# Designing a nanobody against TsaE

The target is tRNA threonylcarbamoyladenosine biosynthesis protein TsaE from a Chloroflexota bacterium.

Target sequence: MTQPALQIFSPNAHSTRQFGQQLGQLLQPHDVVCLVGGLGAGKTTFAAGVGQGWGSTSRLTSPTYTLVHEHHRSADSQTLYHVDAYRLETPDALESVGFGDIWEGNGPILIEWPERLGDMLPSEHLWIEIEAESELDENQRTLRFWSQGERAGQLLTEFEASRK

Starting nanobody, numbered sequentially: DVQLVESGGGLVQPGGSLRLSCAYSGSTSSINAMDWYRQAPGKERELVAGIFKYKLIGADSTNYADSVKGRFTISRDSAKNTVYLQMNSLKPEDTAVYYCNAYTLTRGGVANYWGQGTQVTVSS

Structure prediction before any mutation:
Amino acid sequence: MTQPALQIFSPNAHSTRQFGQQLGQLLQPHDVVCLVGGLGAGKTTFAAGVGQGWGSTSRLTSPTYTLVHEHHRSADSQTLYHVDAYRLETPDALESVGFGDIWEGNGPILIEWPERLGDMLPSEHLWIEIEAESELDENQRTLRFWSQGERAGQLLTEFEASRK
Amino acid sequence: DVQLVESGGGLVQPGGSLRLSCAYSGSTSSINAMDWYRQAPGKERELVAGIFKYKLIGADSTNYADSVKGRFTISRDSAKNTVYLQMNSLKPEDTAVYYCNAYTLTRGGVANYWGQGTQVTVSS
């Protein structure tokens, strides 16, 4: 079992959102961030933070049935793609997302349920597992980070440094 | 095609335990993830627990719905082509038909395979 490059404890939803904000401030075009965890694990809270840190003019909420939301910021013409592969259940849904355009778009990509993408997942990415600590402390989370690729590794190093 | 057969359901008192099994067979090399879902009368089918392997970690990754975290454990015995759901500290609200699901993604597309379900009843 490969150990995570970084592990963080989050005591509440506010902290989870703040970690998202810190990561969002560092995102560059073509960065791929994968969020892993079950329903209610805190992925949406973290994603909302990422949107805030990146400067999104719209709130990041899980796309669900539409599979992808596009977000913009006032500072430039970049587009943050928020993909939710949970409902990627049919060939029509797979085709409708337009992953080619997303992968080549001008901005970062945030993916919920990345395990459903199989070989379509970009080879370079940051992989974040969000796990609830216990049933009784439903807002406490452990965040575990892995990176694949040079840029993803740099992003994770910058994120770790920014937490101070 | 993938075939799934669930077993292990039954009647149990609150606080009790059950272990569900899902034997899978057929074209199993294309399976990306396996999940347990449940459906109570009059409600929508909901995800309970999932298991998949992320190649770079090299071990099974698991996820759980908040309502079962700490009480349920999903596991896999690849040698037996079987996924398990260990359910402890069962509550009346856990009463449902439990379904095993296999999710596949190939060049030919996306598919979900379902078992026929196994009834779990938690009643005093």

All structures and binding effects here are inferred by computation, not observed.

## 1. D35K and Y103L

Binder Asp35 (CDR1) forms a salt bridge with target Arg116. Tyr103 (CDR3) rests against that arginine and hydrogen bonds to the backbones of target Leu88 and Arg116.

Compared with the parent sequence (the best design so far), these substitutions produce much looser predicted binding. No reliable pose emerges. Lysine may repel Arg116, or leucine may cover it less well than a ring.

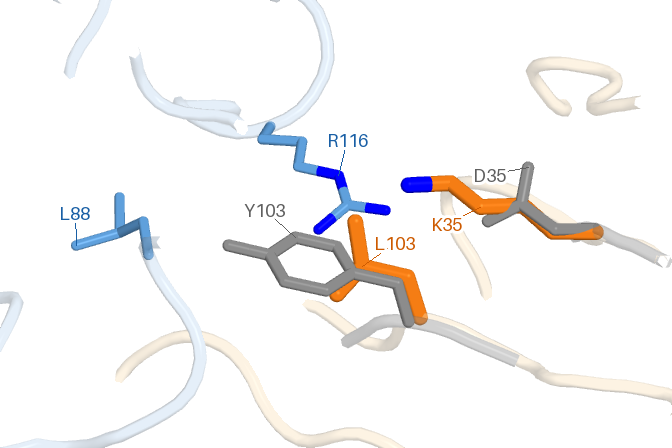
D35K and Y103L, overlaid on the parent's pose, near target Leu88 and Arg116 (old side chains gray, new orange, target blue). Here and below, any dashes link polar atoms that lie close in one sampled model; only those that persist from model to model count as bonds in the text.

## 2. N32D, L105M and V110K

Binder Asn32 grazes target Glu115 and Gly118. In CDR3, Leu105 contacts target Leu94, Leu117 and Met120, while Val110 meets Glu89 and Thr90.

The variant's predicted affinity is far lower than the parent's, and its placement is uncertain. Charge near Glu115 or beside the hydrophobic patch could be responsible, but no substitution is isolated.

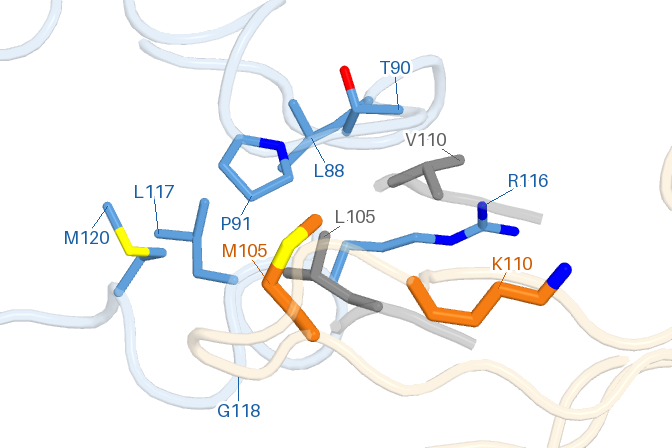
L105M and V110K near target Leu88, Thr90, Leu117 and Met120.

## 3. Y103F and V110F

Binder Tyr103 hydrogen bonds to the target backbone at Leu88 and Arg116, and Val110 lies against target Glu89 and Thr90.

This design is predicted to associate much more readily and becomes the parent sequence. Phe103 gives up the hydrogen bonds but packs against Leu88 and Arg116, while Phe110 reaches target Leu88, Leu94, Leu117 and Met120. Binder Asn32 also gains a hydrogen bond to Arg116's backbone. Burying more hydrophobic surface probably outweighs the losses, though the two substitutions share the credit.

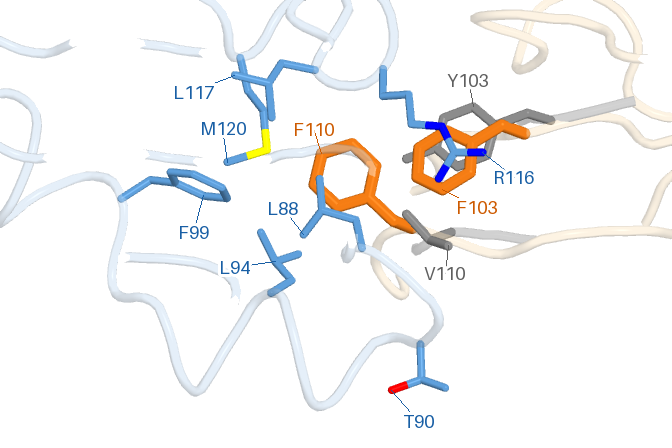
Y103F and V110F among target Leu88, Leu94, Arg116, Leu117 and Met120.

## 4. F103L and F110L

The binder's two new rings cover target Leu88, Leu94, Arg116, Leu117 and Met120.

Replacing both with leucine produces much looser modelled binding, with no dependable pose. Leucine is also hydrophobic, so at least one position seems to need a ring's size or flat shape.

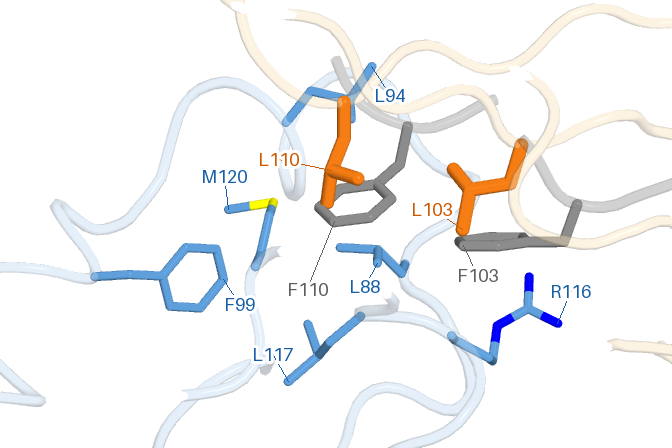
F103L and F110L near target Leu88, Leu94 and Arg116.

## 5. Y54N

Binder Tyr54 (CDR2) hydrogen bonds to target His125 and leans on both His125 and Trp127.

Predicted affinity falls far below the parent's, and the model cannot settle on a complex. The small, polar asparagine presumably leaves those target rings uncovered.

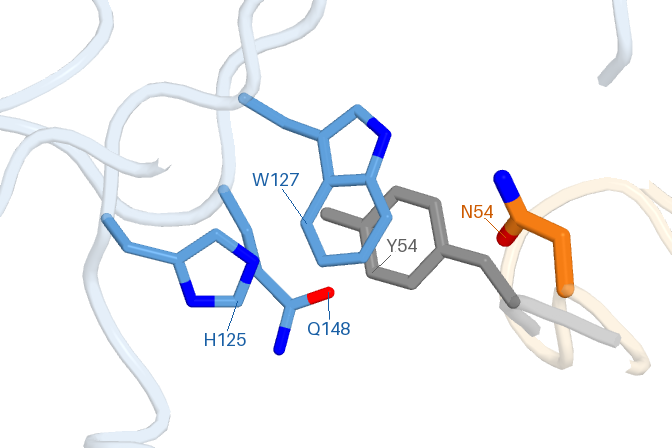
Y54N, overlaid on the parent's pose, near target His125 and Trp127.

## 6. L56F

Binder Leu56, also in CDR2, touches target Trp146 and Gln148.

The variant is predicted to associate less readily than the parent. Phe56 keeps Gln148 but trades Trp146 for target His125. Since binder Tyr54 already occupies His125, the two rings may compete for space.

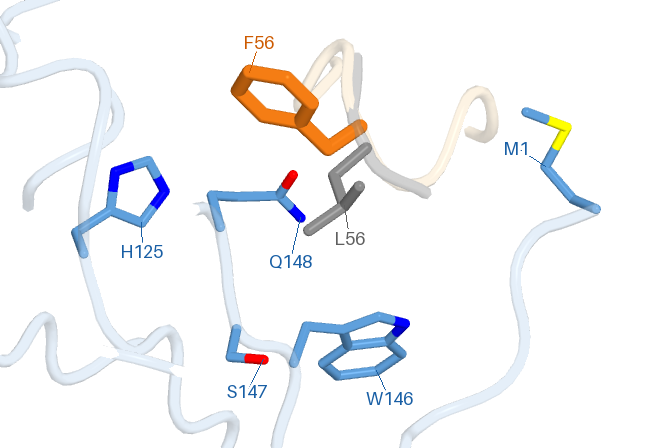
L56F near target His125, Trp146 and Gln148.

## 7. I57M, L105Y and F110L

Binder Ile57 contacts target Trp146, Leu105 contacts Met120, and Phe110 covers the patch around Leu94.

Together, the substitutions produce much looser predicted binding and no trustworthy pose. Losing the ring at 110 is a suspect shared with design 4, although tyrosine at 105 or the flexible methionine could also contribute.

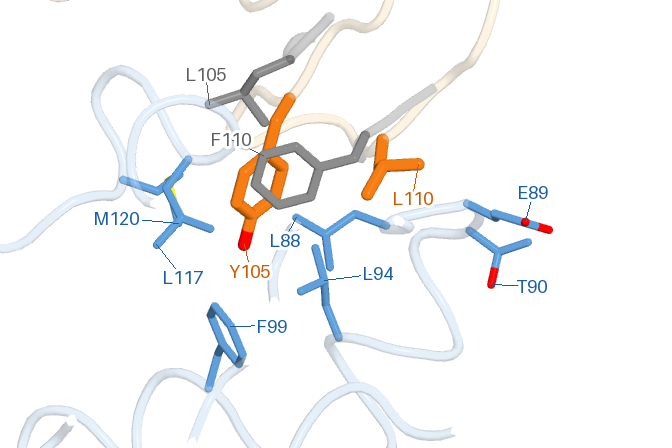
L105Y and F110L near target Leu94, Leu117 and Met120.

## 8. Y54N, L56F and A111G

Binder Tyr54 sits against target His125 and Trp127, and Leu56 against Trp146 and Gln148. Ala111 has no persistent target contact.

Predicted affinity is higher, and this becomes the parent sequence. Phe56 spreads across target His125, Trp127, Trp146, Ser147 and Gln148, while Asn54 hydrogen bonds to target Glu129.

Y54N and L56F each fare worse alone, which suggests that shrinking 54 makes room for a ring at 56 to take over its job. Gly111 makes no steady contact either, but an effect on loop shape cannot be excluded.

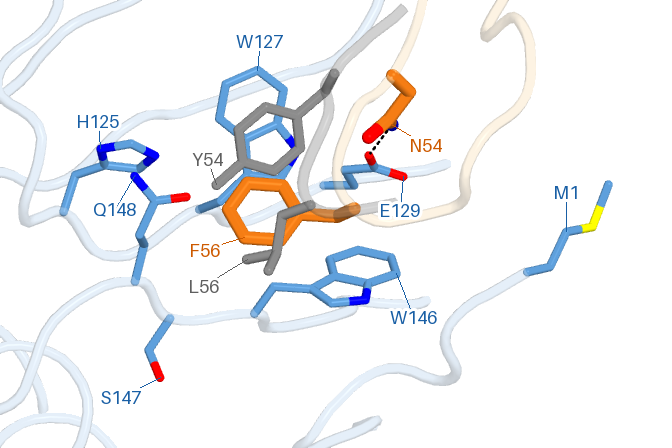
Y54N and L56F near target His125, Trp127, Glu129 and Trp146.

## 9. N54T and L105Y

Binder Asn54 hydrogen bonds to target Glu129, and Leu105 nestles against target Leu94, Leu117 and Met120.

This design is predicted to associate far less readily, with no convincing pose. Threonine may fall short of Glu129, or tyrosine may crowd the patch. L105Y also appears in design 7, but never alone.

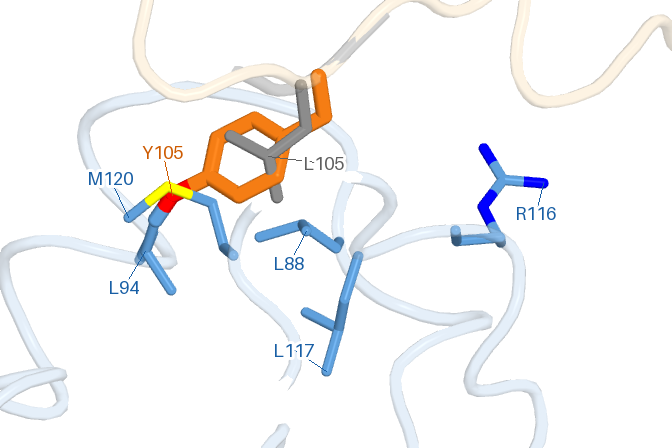
L105Y near target Leu94, Leu117 and Met120.

## 10. F56T and N112R

Binder Phe56 covers the target surface around Trp127 and Trp146, while Asn112 hydrogen bonds to target Glu89's backbone.

The pair produces much looser computed binding. Thr56 hydrogen bonds to target His125 but packs only against Trp127, and the Asn54 bond to Glu129 disappears. Arg112 lands near target Arg116. Both lost packing and charge repulsion are plausible causes.

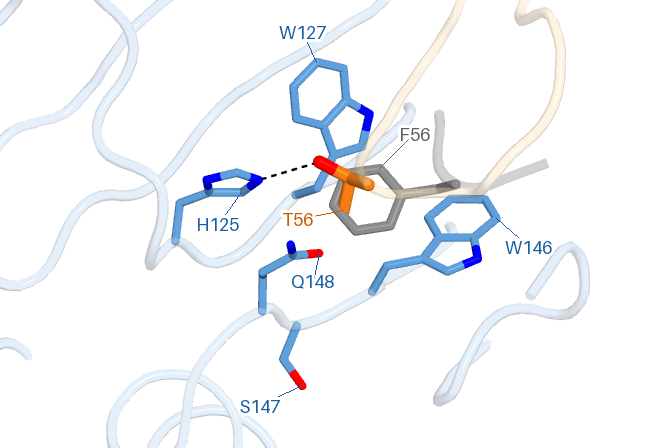
F56T near target His125, Trp127 and Trp146.

## 11. A33V

Binder Ala33 (CDR1) only brushes target Glu115.

The variant's predicted affinity is higher, making it the new parent sequence. Val33 packs against target Glu115 and Arg116, probably filling a gap along the nonpolar parts of their side chains. The gain comes despite Arg116 losing its salt bridge to binder Asp35 and its hydrogen bond to binder Tyr37.

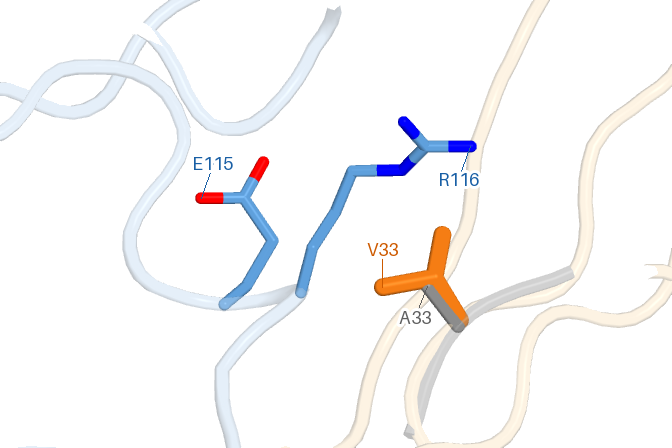
A33V beside target Glu115 and Arg116.

## 12. F56L

Binder Phe56 contacts target His125, Trp127, Trp146 and Gln148.

The reversion is predicted to associate less readily than the parent. Leu56 retains the other contacts but misses His125, and a new backbone hydrogen bond between binder Ile57 and target Thr2 does not compensate. With asparagine at 54, the ring seems to belong at 56.

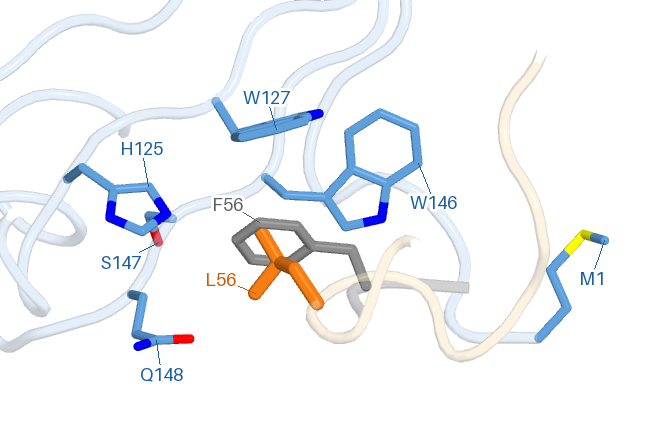
F56L near target His125, Trp127, Trp146 and Gln148.

## 13. N32E, I57V and L105I

Binder Asn32 hydrogen bonds to target Arg116's backbone. Ile57 touches target Thr2 and Trp146, and Leu105 touches Leu94, Leu117 and Met120.

These substitutions produce looser predicted binding, even though binder Asp35 regains its salt bridge. Glu32 loses the hydrogen bond and meets target Gly118 instead, Val57 loses Thr2, and Ile105 loses Leu94. These losses may add up.

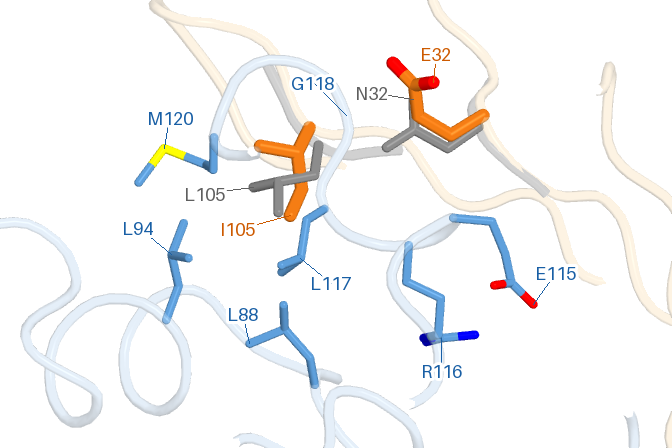
N32E and L105I near target Leu94, Arg116 and Gly118.

## 14. F56Y

Binder Phe56 lies across target His125, Trp127, Trp146 and Gln148.

Predicted affinity is about the same, so the parent sequence stays. Tyr56 keeps most of the packing and adds hydrogen bonds to target His125, Gln148 and the Thr2 backbone. These may only repay the cost of taking polar groups out of water.

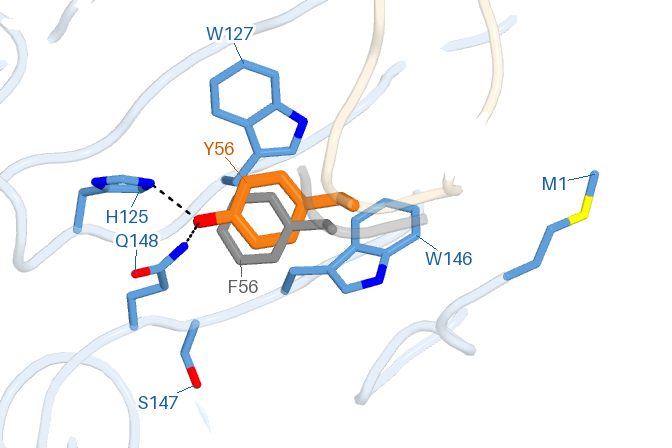
F56Y near target His125, Trp146 and Gln148.

## 15. N54R and F103W

Binder Asn54 hydrogen bonds to target Glu129, and Phe103 rests on target Leu88 and Arg116.

The variant is predicted to associate far less readily, and no reliable pose is found. Arginine could in principle pair with Glu129, but both replacements are bulkier and either may not fit.

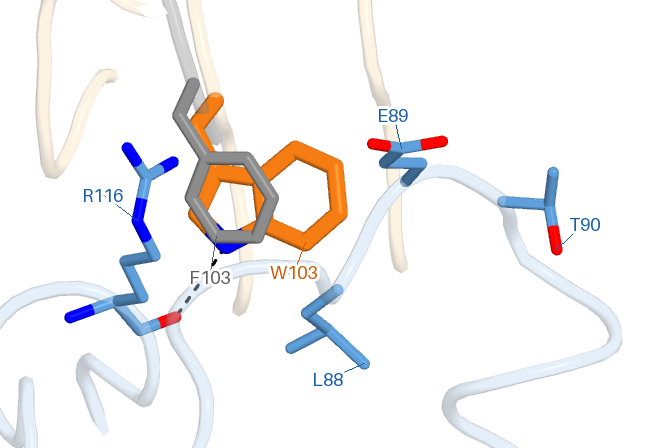
F103W near target Leu88 and Arg116.

## What the predictions favor

The best overall is design 11, carrying A33V, Y54N, L56F, Y103F, V110F and A111G. Its interface is confidently modelled, and it is predicted to bind far better than the starting nanobody.

Final sequence: DVQLVESGGGLVQPGGSLRLSCAYSGSTSSINVMDWYRQAPGKERELVAGIFKNKFIGADSTNYADSVKGRFTISRDSAKNTVYLQMNSLKPEDTAVYYCNAFTLTRGGFGNYWGQGTQVTVSS

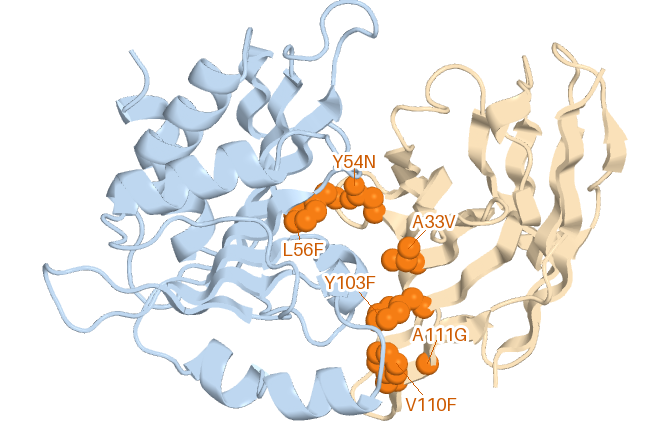
The final complex, with the target pale blue, the binder pale orange and substituted side chains as orange spheres.

The predictions favor covering two target surfaces. On the patch formed by target Leu88, Leu94, Leu117 and Met120, they favor phenylalanines at binder 103 and 110, with leucine at 105. On the face formed by target His125, Trp127 and Trp146, they favor phenylalanine or tyrosine at binder 56, paired with a small Asn54 that reaches target Glu129.

Around target Glu115 and Arg116, valine at binder 33 is preferred to alanine, even at the cost of a salt bridge. The best design also retains Asn32 and Asn112, which hydrogen bond to the target backbone, and Phe52 and Ile57, which pack against the target's tryptophans.

Avoid shrinking the rings without a replacement, crowding rings into both 54 and 56, or placing positive charge near target Arg116. Every variant that alters binder Leu105 or introduces a charged residue also fares worse, although always alongside other substitutions.